# Designing a nanobody against a DjlA domain protein

The target is the co-chaperone DjlA N-terminal domain-containing protein from a Deltaproteobacteria bacterium.

Target sequence: MQIDNIQLMAIIMQVLGVDGNLTDDEIEAIEGEAMLLGIDDKGFKKVINLINKTEDAKDILKGIDAFDEKLFTMQEIYKVLHSKNKISKLEREAAEWIRESLKLSDKVAKRLETIVKKMKKLSSELDALYSQCKI

Starting nanobody, numbered sequentially along the chain: EVQLVESGGGLVQAGGFLRLSCELRGSIFDTLSSAWFRQAPGKEREFVAGMGAFPVYAEFVKGRFTISRDNAKSTVYLQMSSLKPEDTAIYFCARLGIKRTGGRLSLFTYWGRGTQVTVSS

Computed backbone of the complex, before any changes:
Amino acid sequence: MQIDNIQLMAIIMQVLGVDGNLTDDEIEAIEGEAMLLGIDDKGFKKVINLINKTEDAKDILKGIDAFDEKLFTMQEIYKVLHSKNKISKLEREAAEWIRESLKLSDKVAKRLETIVKKMKKLSSELDALYSQCKI
Amino acid sequence: EVQLVESGGGLVQAGGFLRLSCELRGSIFDTLSSAWFRQAPGKEREFVAGMGAFPVYAEFVKGRFTISRDNAKSTVYLQMSSLKPEDTAIYFCARLGIKRTGGRLSLFTYWGRGTQVTVSS
């Protein structure tokens, strides 16, 4: 897979910060995703620089052309959105704008989001099992 | 010192238009997104439009407003058209600043003092 991790992080942060505010849950989600993507402090500066230099909104998606790249982009967006207590209407609209701009079909994206939710549920069940030993 | 300065508000008749400006003055900081909010008397402040790399609008905007920016001037704009009396409010700009040090995020929001928009019927 050939997606630029700086670019991917920029996309995710734009979805989460769309209303000009970030909750504690969203901050944790961003920190977790940055860790997963291997983004250190210098990389994070590049993320913000990319966001600030973008003139045309679609340019943040430039180069995401292959089907698996589009899937992975939406998978990471949905994963971060579903890691939070709730998904705002504005965040939903931002994610939908990205899906449409990538030209990923609604049917595929809905299936993908369902899969992401199931993976989160299974992970939570596993965590709960491990936590029983500490009670 | 960081300051957000709104301008361009005023009195306009229904169906009219205004362009609000928000200039960042003082120390430059990394901005994740810029946004416009509004607050009518007795009501809670509500989101109008936001922009980082792409714009997002509240449902009630419905294509009547456009957010844009001029990075060279450190300025964010809200072009308002087809104005309605219900749009009467104080309009605030906001910038969500972000900094990461040692793997930890620090967020800070700066608010302008607001500019009054009054739409007469």

Every structure here is predicted, and every binding outcome is inferred from those models rather than measured.

## CDR3 beside the target's Asp41 and Ile27

The binder is changed by replacing glycine 103 with aspartate, and predicted binding is impaired. In the starting design, this CDR3 glycine makes a backbone hydrogen bond to the target's Asp41, whereas the mutant cannot be placed on the target with confidence. A carboxylate may be repelled by Asp41, or the loop may need the backbone freedom of glycine. The starting design remains the incumbent, the best design so far.

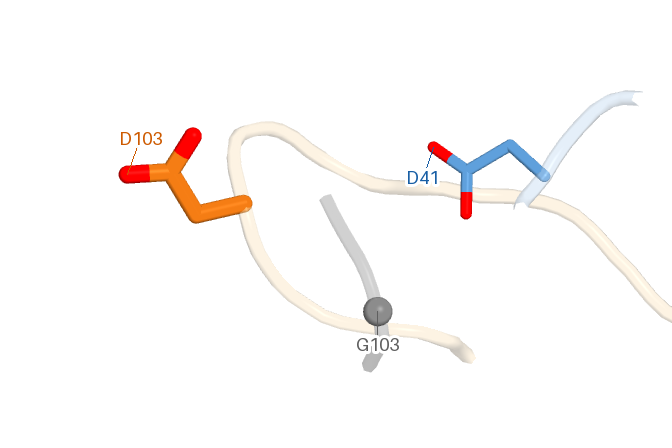
Glycine 103 to aspartate, laid onto the earlier design's pose, with the old residue in gray, the new side chain in orange and the target's Asp41 in blue. The close-ups each come from a single predicted structure, whose polar contacts are dashed; some don't hold up in repeat predictions, and the text doesn't count them.

With glycine 102 to serine, predicted binding comes out about equal to the incumbent's. The binder's Gly102 also hydrogen bonds to the target's Asp41 through its backbone, while serine keeps no consistent contact. That bond therefore appears dispensable, but serine offers no gain and is not carried forward.

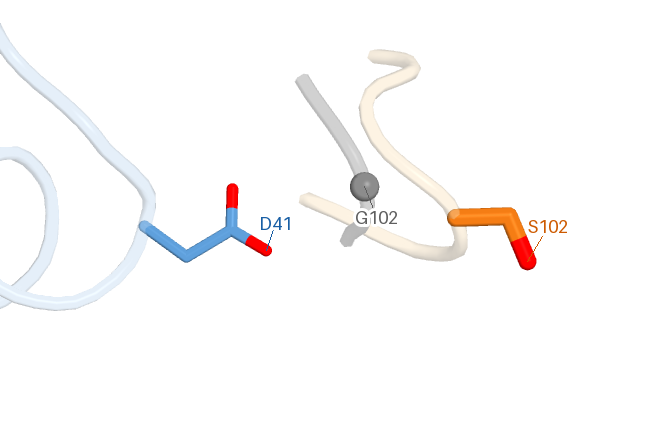
Glycine 102 to serine, beside the target's Asp41.

Next comes leucine 107 to tyrosine, and predicted binding improves. Leucine at this CDR3 position rests against the target's Leu22 and Ile27; tyrosine, in this model, rests against Ile27 alone. It brings a broader ring and a polar hydroxyl, but the contacts do not explain the gain. The Tyr107 mutant becomes the incumbent.

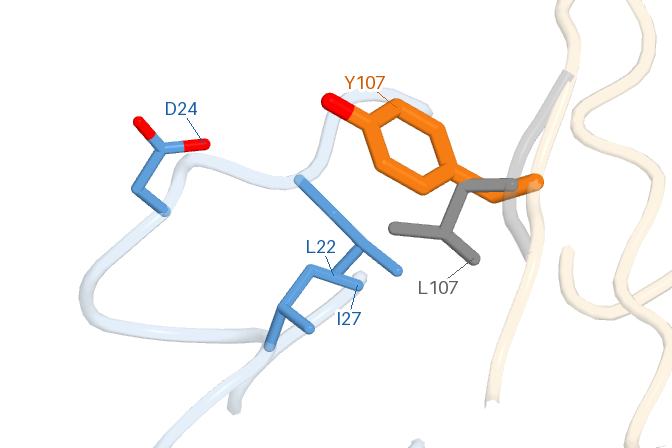
Leucine 107 to tyrosine, with the target's Leu22, Asp24 and Ile27.

## The three loops around the target's Gln14, Gly20, Phe44 and Asn52

Changing alanine 53 to lysine in CDR2 brings a large predicted impairment. Alanine makes a backbone hydrogen bond to the target's Gln14 and nestles among Gln14, Thr54 and Ile60. With lysine, no reliable binding arrangement emerges. A site that suits a methyl group probably has neither the room for a long side chain nor the water to solvate its charge. Alanine stays.

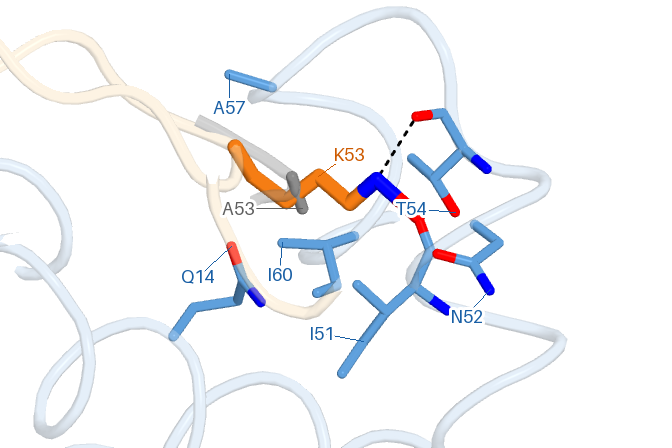
Alanine 53 to lysine, among target residues including Gln14, Thr54 and Ile60.

With isoleucine 98 to asparagine, modelled binding comes out far weaker than the incumbent's. The binder's Ile98, in CDR3, lies against the target's Met13, Phe44 and Ile48, and the mutant's position on the target is uncertain. Asparagine is similar in size, so polarity is the likely problem: these nonpolar side chains offer its amide little in exchange for the water it must shed.

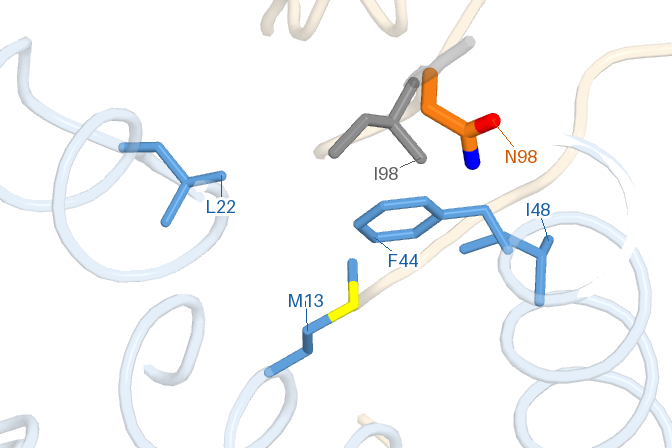
Isoleucine 98 to asparagine, with the target's Met13, Leu22, Phe44 and Ile48.

The next replacement is threonine 109 to proline, and predicted binding holds. This CDR3 threonine only grazes the target's Gly20, and proline makes no lasting contact. Elsewhere, the binder's Arg69 gains a hydrogen bond to the backbone of the target's Asn52. In this incumbent there seems to be little contact at position 109 to lose, and with no net gain threonine is retained.

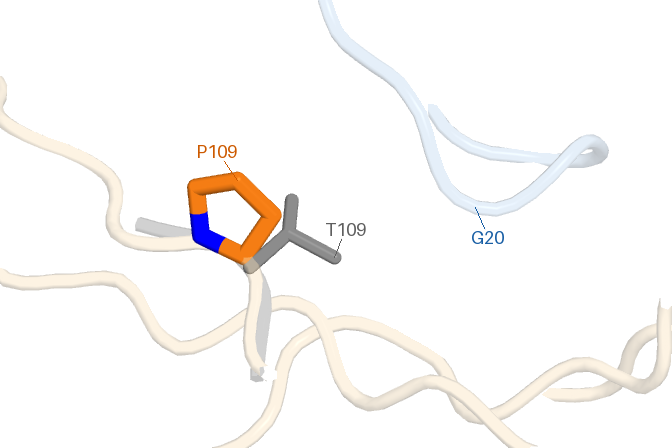
Threonine 109 to proline, near the target's Gly20.

The binder is changed by leucine 32 to tryptophan, and what follows is a severe loss of predicted binding. Leucine in CDR1 contacts the target's Met13 and Leu22 while its backbone hydrogen bonds to Gln14. The mutant yields no trustworthy complex. Tryptophan is also hydrophobic, so the likelier difficulty is fitting its large, rigid rings into the space leucine occupies.

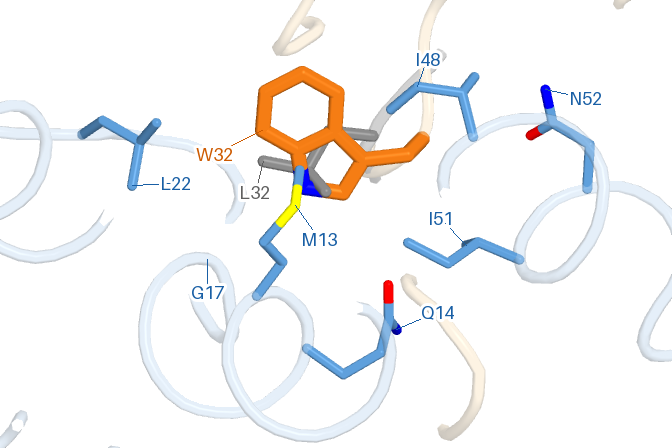
Leucine 32 to tryptophan, among target residues including Met13, Gln14 and Leu22.

With threonine 31 to isoleucine, computed binding comes out stronger than the incumbent's. Both residues make the same backbone hydrogen bond from CDR1 to the target's Asn52, and the binder's neighbouring Asp30 stops packing against the target's Lys45. Isoleucine keeps threonine's branched shape without its hydroxyl, but no new contact accounts for the improvement. Ile31 is carried forward alongside Tyr107.

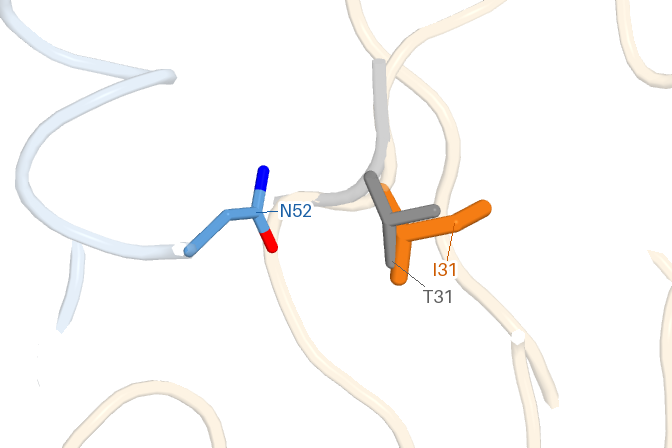
Threonine 31 to isoleucine, beside the target's Asn52.

## The target's Gly17 to Leu22 loop and the surface under CDR3

Now consider valine 56 to tyrosine: predicted binding worsens sharply. Valine in CDR2 touches the target's Val18 and Ala94, whereas tyrosine keeps only Val18. The binder's Phe54 also loses its contact with Ala94, which suggests that the larger ring pushes CDR2 away from that helix. A new salt bridge from the binder's Arg100 to the target's Asp41 does not compensate.

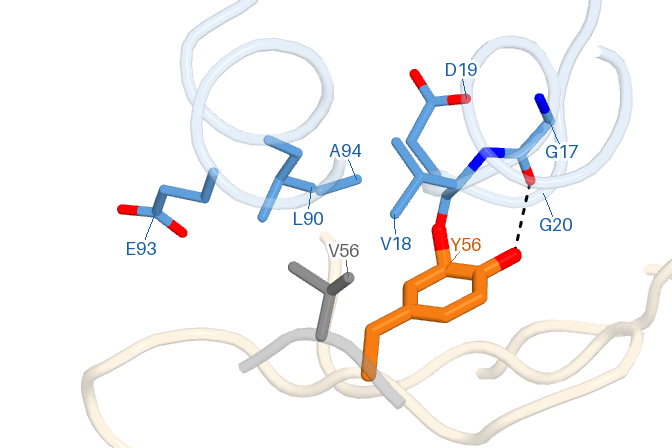
Valine 56 to tyrosine, with target residues including Val18, Leu90 and Ala94.

Changing leucine 96 to tyrosine impairs modelled binding. This CDR3 leucine lies along the target's Gly20, Asn21 and Leu22, but tyrosine meets only Gly20. The binder's framework residue Phe47 also loses the target's Asp19, although the binder's Asp30 regains its packing against Lys45. A flat ring seems to follow this loop less well than leucine does.

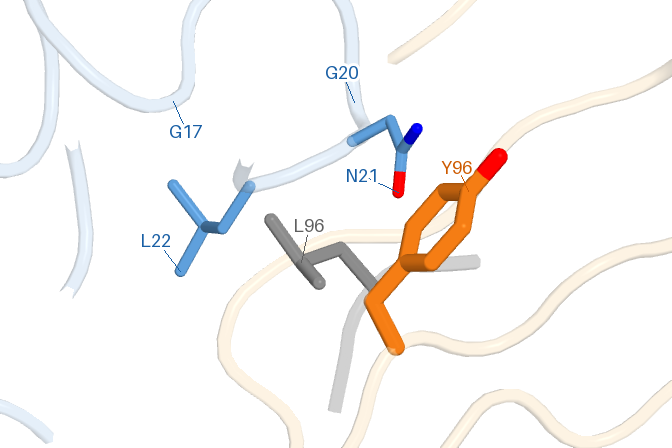
Leucine 96 to tyrosine, with the target's Gly17, Gly20, Asn21 and Leu22.

With tyrosine 107 to threonine, predicted binding is about level with the incumbent's. In the incumbent's model, tyrosine reaches both Leu22 and Ile27 of the target. Threonine keeps Ile27, and the binder's Arg100 gains a salt bridge to the target's Asp41. An aromatic ring thus appears unnecessary here, and contact with Ile27 is what leucine, tyrosine and threonine share. Tyrosine stays.

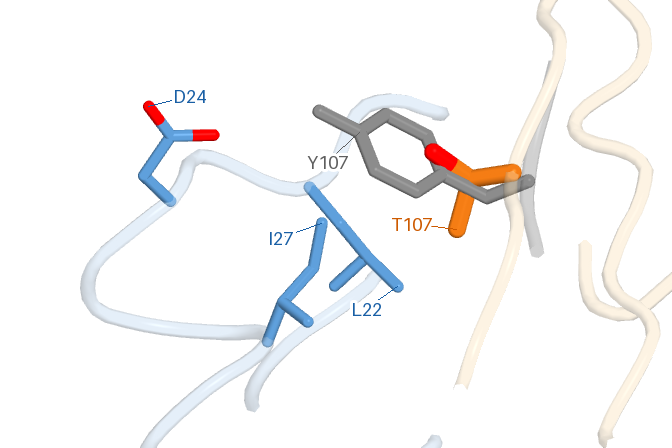
Tyrosine 107 to threonine, with the target's Leu22, Asp24 and Ile27.

The next replacement is isoleucine 98 to tyrosine, and predicted binding worsens greatly. Isoleucine sits against the target's Phe44 and Ile48, while the mutant has no dependable placement. Tyrosine offers plenty of nonpolar surface, but adds bulk and a hydroxyl. Taken with the asparagine result, this suggests a site that needs a side chain both compact and nonpolar.

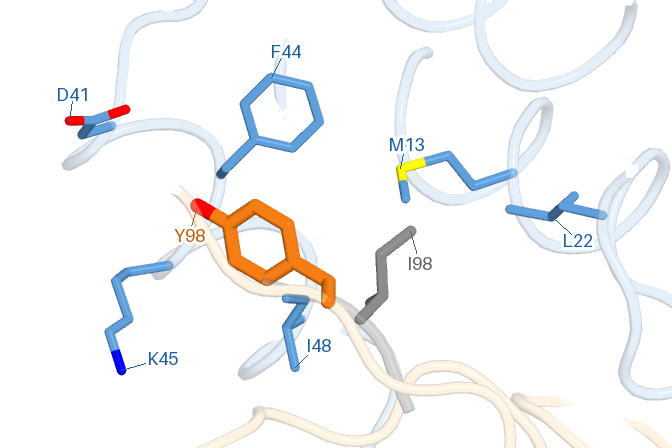
Isoleucine 98 to tyrosine, among target residues including Met13, Phe44 and Ile48.

The binder is changed by glycine 50 to aspartate, and predicted binding suffers. Glycine in CDR2 scarcely reaches the target's Val18. Aspartate does pack against it, but the binder's Phe47 loses contact with the target's Asp19. The added contact probably comes at a cost, since it puts a negative charge against a nonpolar side chain on a loop that already carries an acid.

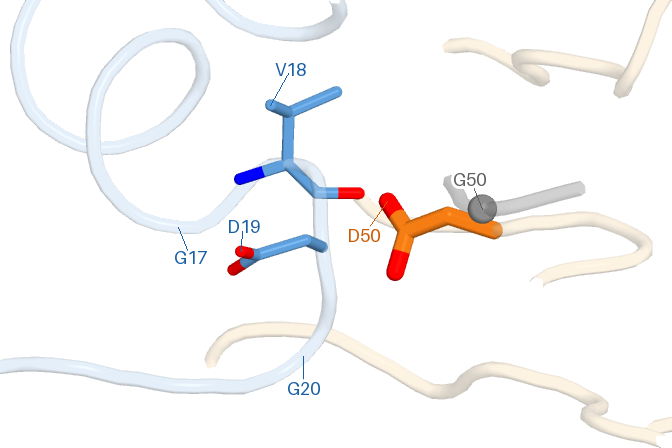
Glycine 50 to aspartate, with the target's Gly17, Val18, Asp19 and Gly20.

With glycine 102 to glutamate, computed binding comes out about the same as the incumbent's. The backbone hydrogen bond to the target's Asp41 survives despite the like charge, perhaps because the new side chain can point toward solvent. Position 102 therefore tolerates both serine and glutamate, although neither displaces glycine.

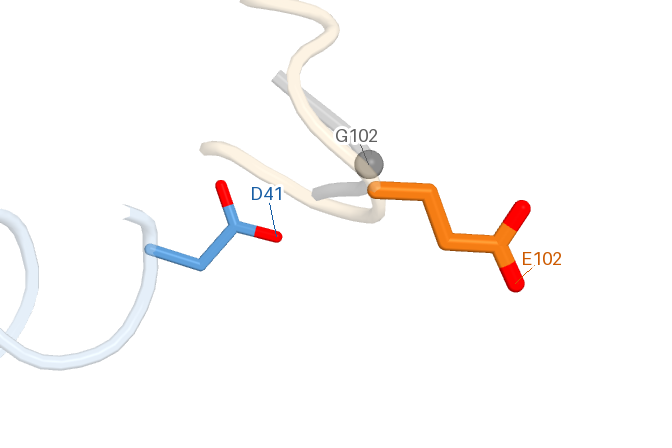
Glycine 102 to glutamate, beside the target's Asp41.

For alanine 35 to lysine, the prediction is that binding worsens. Alanine, at the end of CDR1, lightly brushes the target's Asp19 and Gly20. Lysine presses against Gly20, but the binder's Leu96 loses Gly20 and Asn21, and its Phe47 loses Asp19. No salt bridge to that aspartate appears, and the long side chain seems instead to crowd out its neighbours.

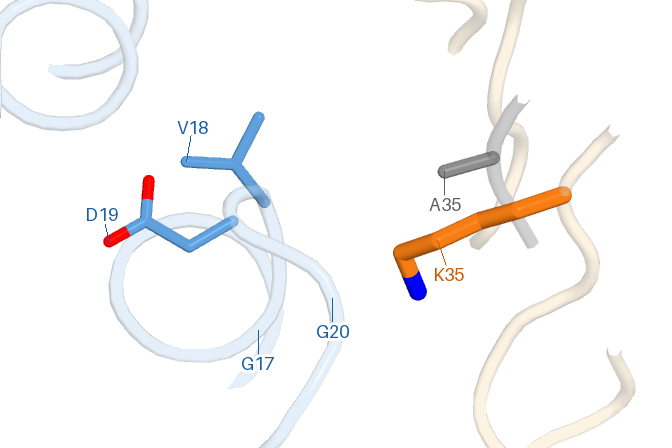
Alanine 35 to lysine, with the target's Gly17, Val18, Asp19 and Gly20.

## CDR2 at the target's Trp97, and the flanks of CDR3

Changing phenylalanine 54 to valine brings a large predicted enhancement. Phenylalanine in CDR2 contacts the target's Gln14, Ala57, Ala94, Trp97 and Ile98. Valine keeps only Gln14 and Trp97, but adds a backbone hydrogen bond to Gln14. Elsewhere, the binder's Phe47 gains the target's Val18 and its Arg100 forms a salt bridge with Asp41, while its Ala53 stops packing against Gln14. The smaller side chain may let the backbone settle into a better position. This mutant becomes the incumbent.

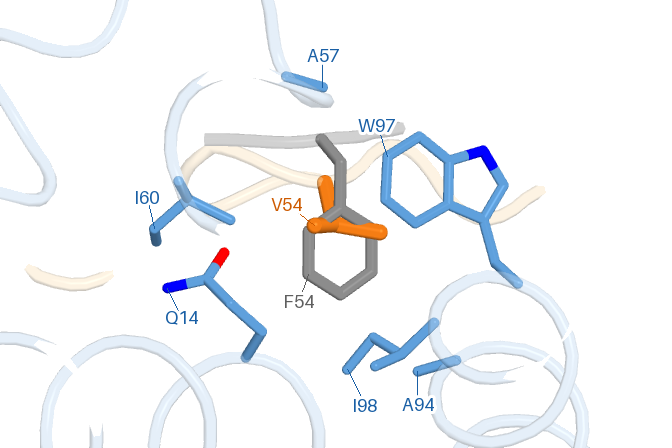
Phenylalanine 54 to valine, with target residues including Gln14, Ala94 and Trp97.

With isoleucine 98 to valine, modelled binding comes out about equal to the incumbent's. Valine preserves the contacts with the target's Phe44 and Ile48, while the binder's Leu96 trades the target's Asn21 for Gly17. Losing one carbon is tolerated where asparagine and tyrosine are not, which supports a preference for compact aliphatic residues. Isoleucine is retained.

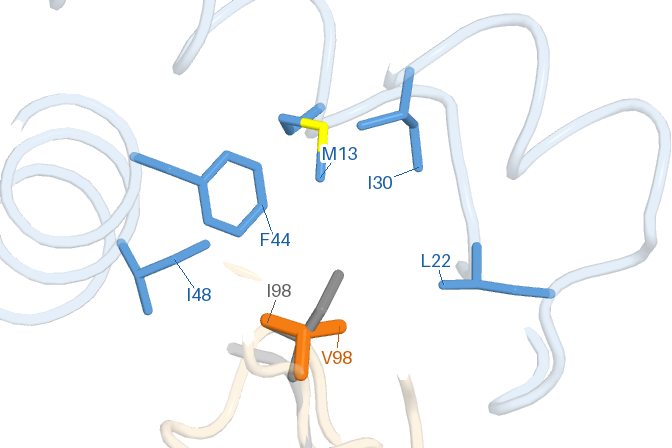
Isoleucine 98 to valine, among target residues including Phe44 and Ile48.

Next is threonine 109 to leucine, and predicted binding worsens greatly. In this incumbent, threonine hydrogen bonds to the backbone of the target's Gly20. Leucine has no hydroxyl and only skims Gly20 and Asn21. The binder's Ala35 and Phe37 also lose the target's Asp19, and its Phe47 loses Val18. Proline is tolerated in an earlier incumbent that lacks this bond, so the penalty may reflect the newer fit, leucine's bulk, or both.

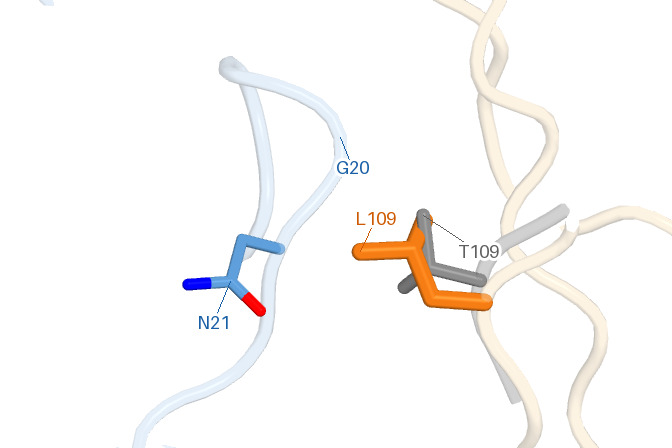
Threonine 109 to leucine, with the target's Gly20 and Asn21.

## The interface as a whole

The best design combines leucine 107 to tyrosine, threonine 31 to isoleucine and phenylalanine 54 to valine. It is predicted to bind far better than the starting nanobody, and its interface is modelled with confidence.

Final sequence: EVQLVESGGGLVQAGGFLRLSCELRGSIFDILSSAWFRQAPGKEREFVAGMGAVPVYAEFVKGRFTISRDNAKSTVYLQMSSLKPEDTAIYFCARLGIKRTGGRLSYFTYWGRGTQVTVSS

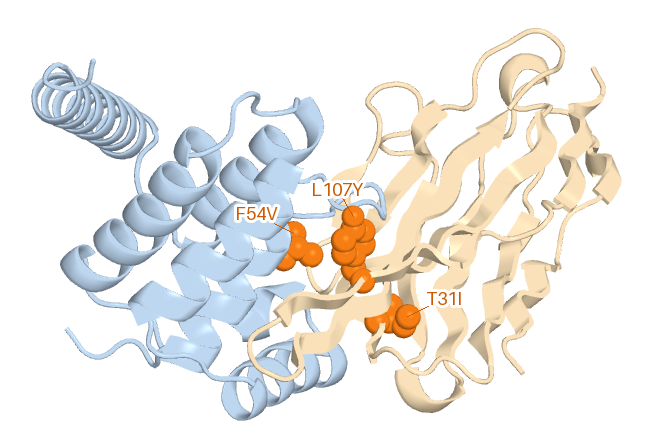
The whole final complex, with the target in pale blue, the binder in pale orange and the side chains that differ from the start as orange spheres.

The predictions favor compact nonpolar side chains at the core of this interface. On the binder, these are Leu32 against the target's Met13, Ala53 and Val54 around its Gln14, Val56 against its Val18 and Ala94, Leu96 along its Gly20 to Leu22 stretch, and isoleucine or valine at 98 against its Phe44 and Ile48. They also prefer isoleucine to threonine at binder position 31, and tyrosine to leucine at 107, where threonine does about as well as tyrosine.

Most of the modelled polar contacts involve backbone atoms. The predictions favor keeping the binder's Gly103 beside the target's Asp41 and, in the final fit, its Thr109 beside Gly20, while position 102 is permissive. The binder's Ser33, Arg69, Asn71 and Arg100 also hydrogen bond to the target's backbone, its Asp30 and Arg100 form salt bridges, and its Phe37, Phe47 and Leu105 add packing, although none of these is tested by replacement.

What the predictions disfavor on the binder is large aromatic rings at 32, 54, 56, 96 and 98, a polar amide at 98, lysine at 35 or 53, aspartate at 50 or 103, and leucine at 109. They favor side chains small enough to leave the neighbouring contacts intact, especially along the target's Gly17 to Leu22 loop.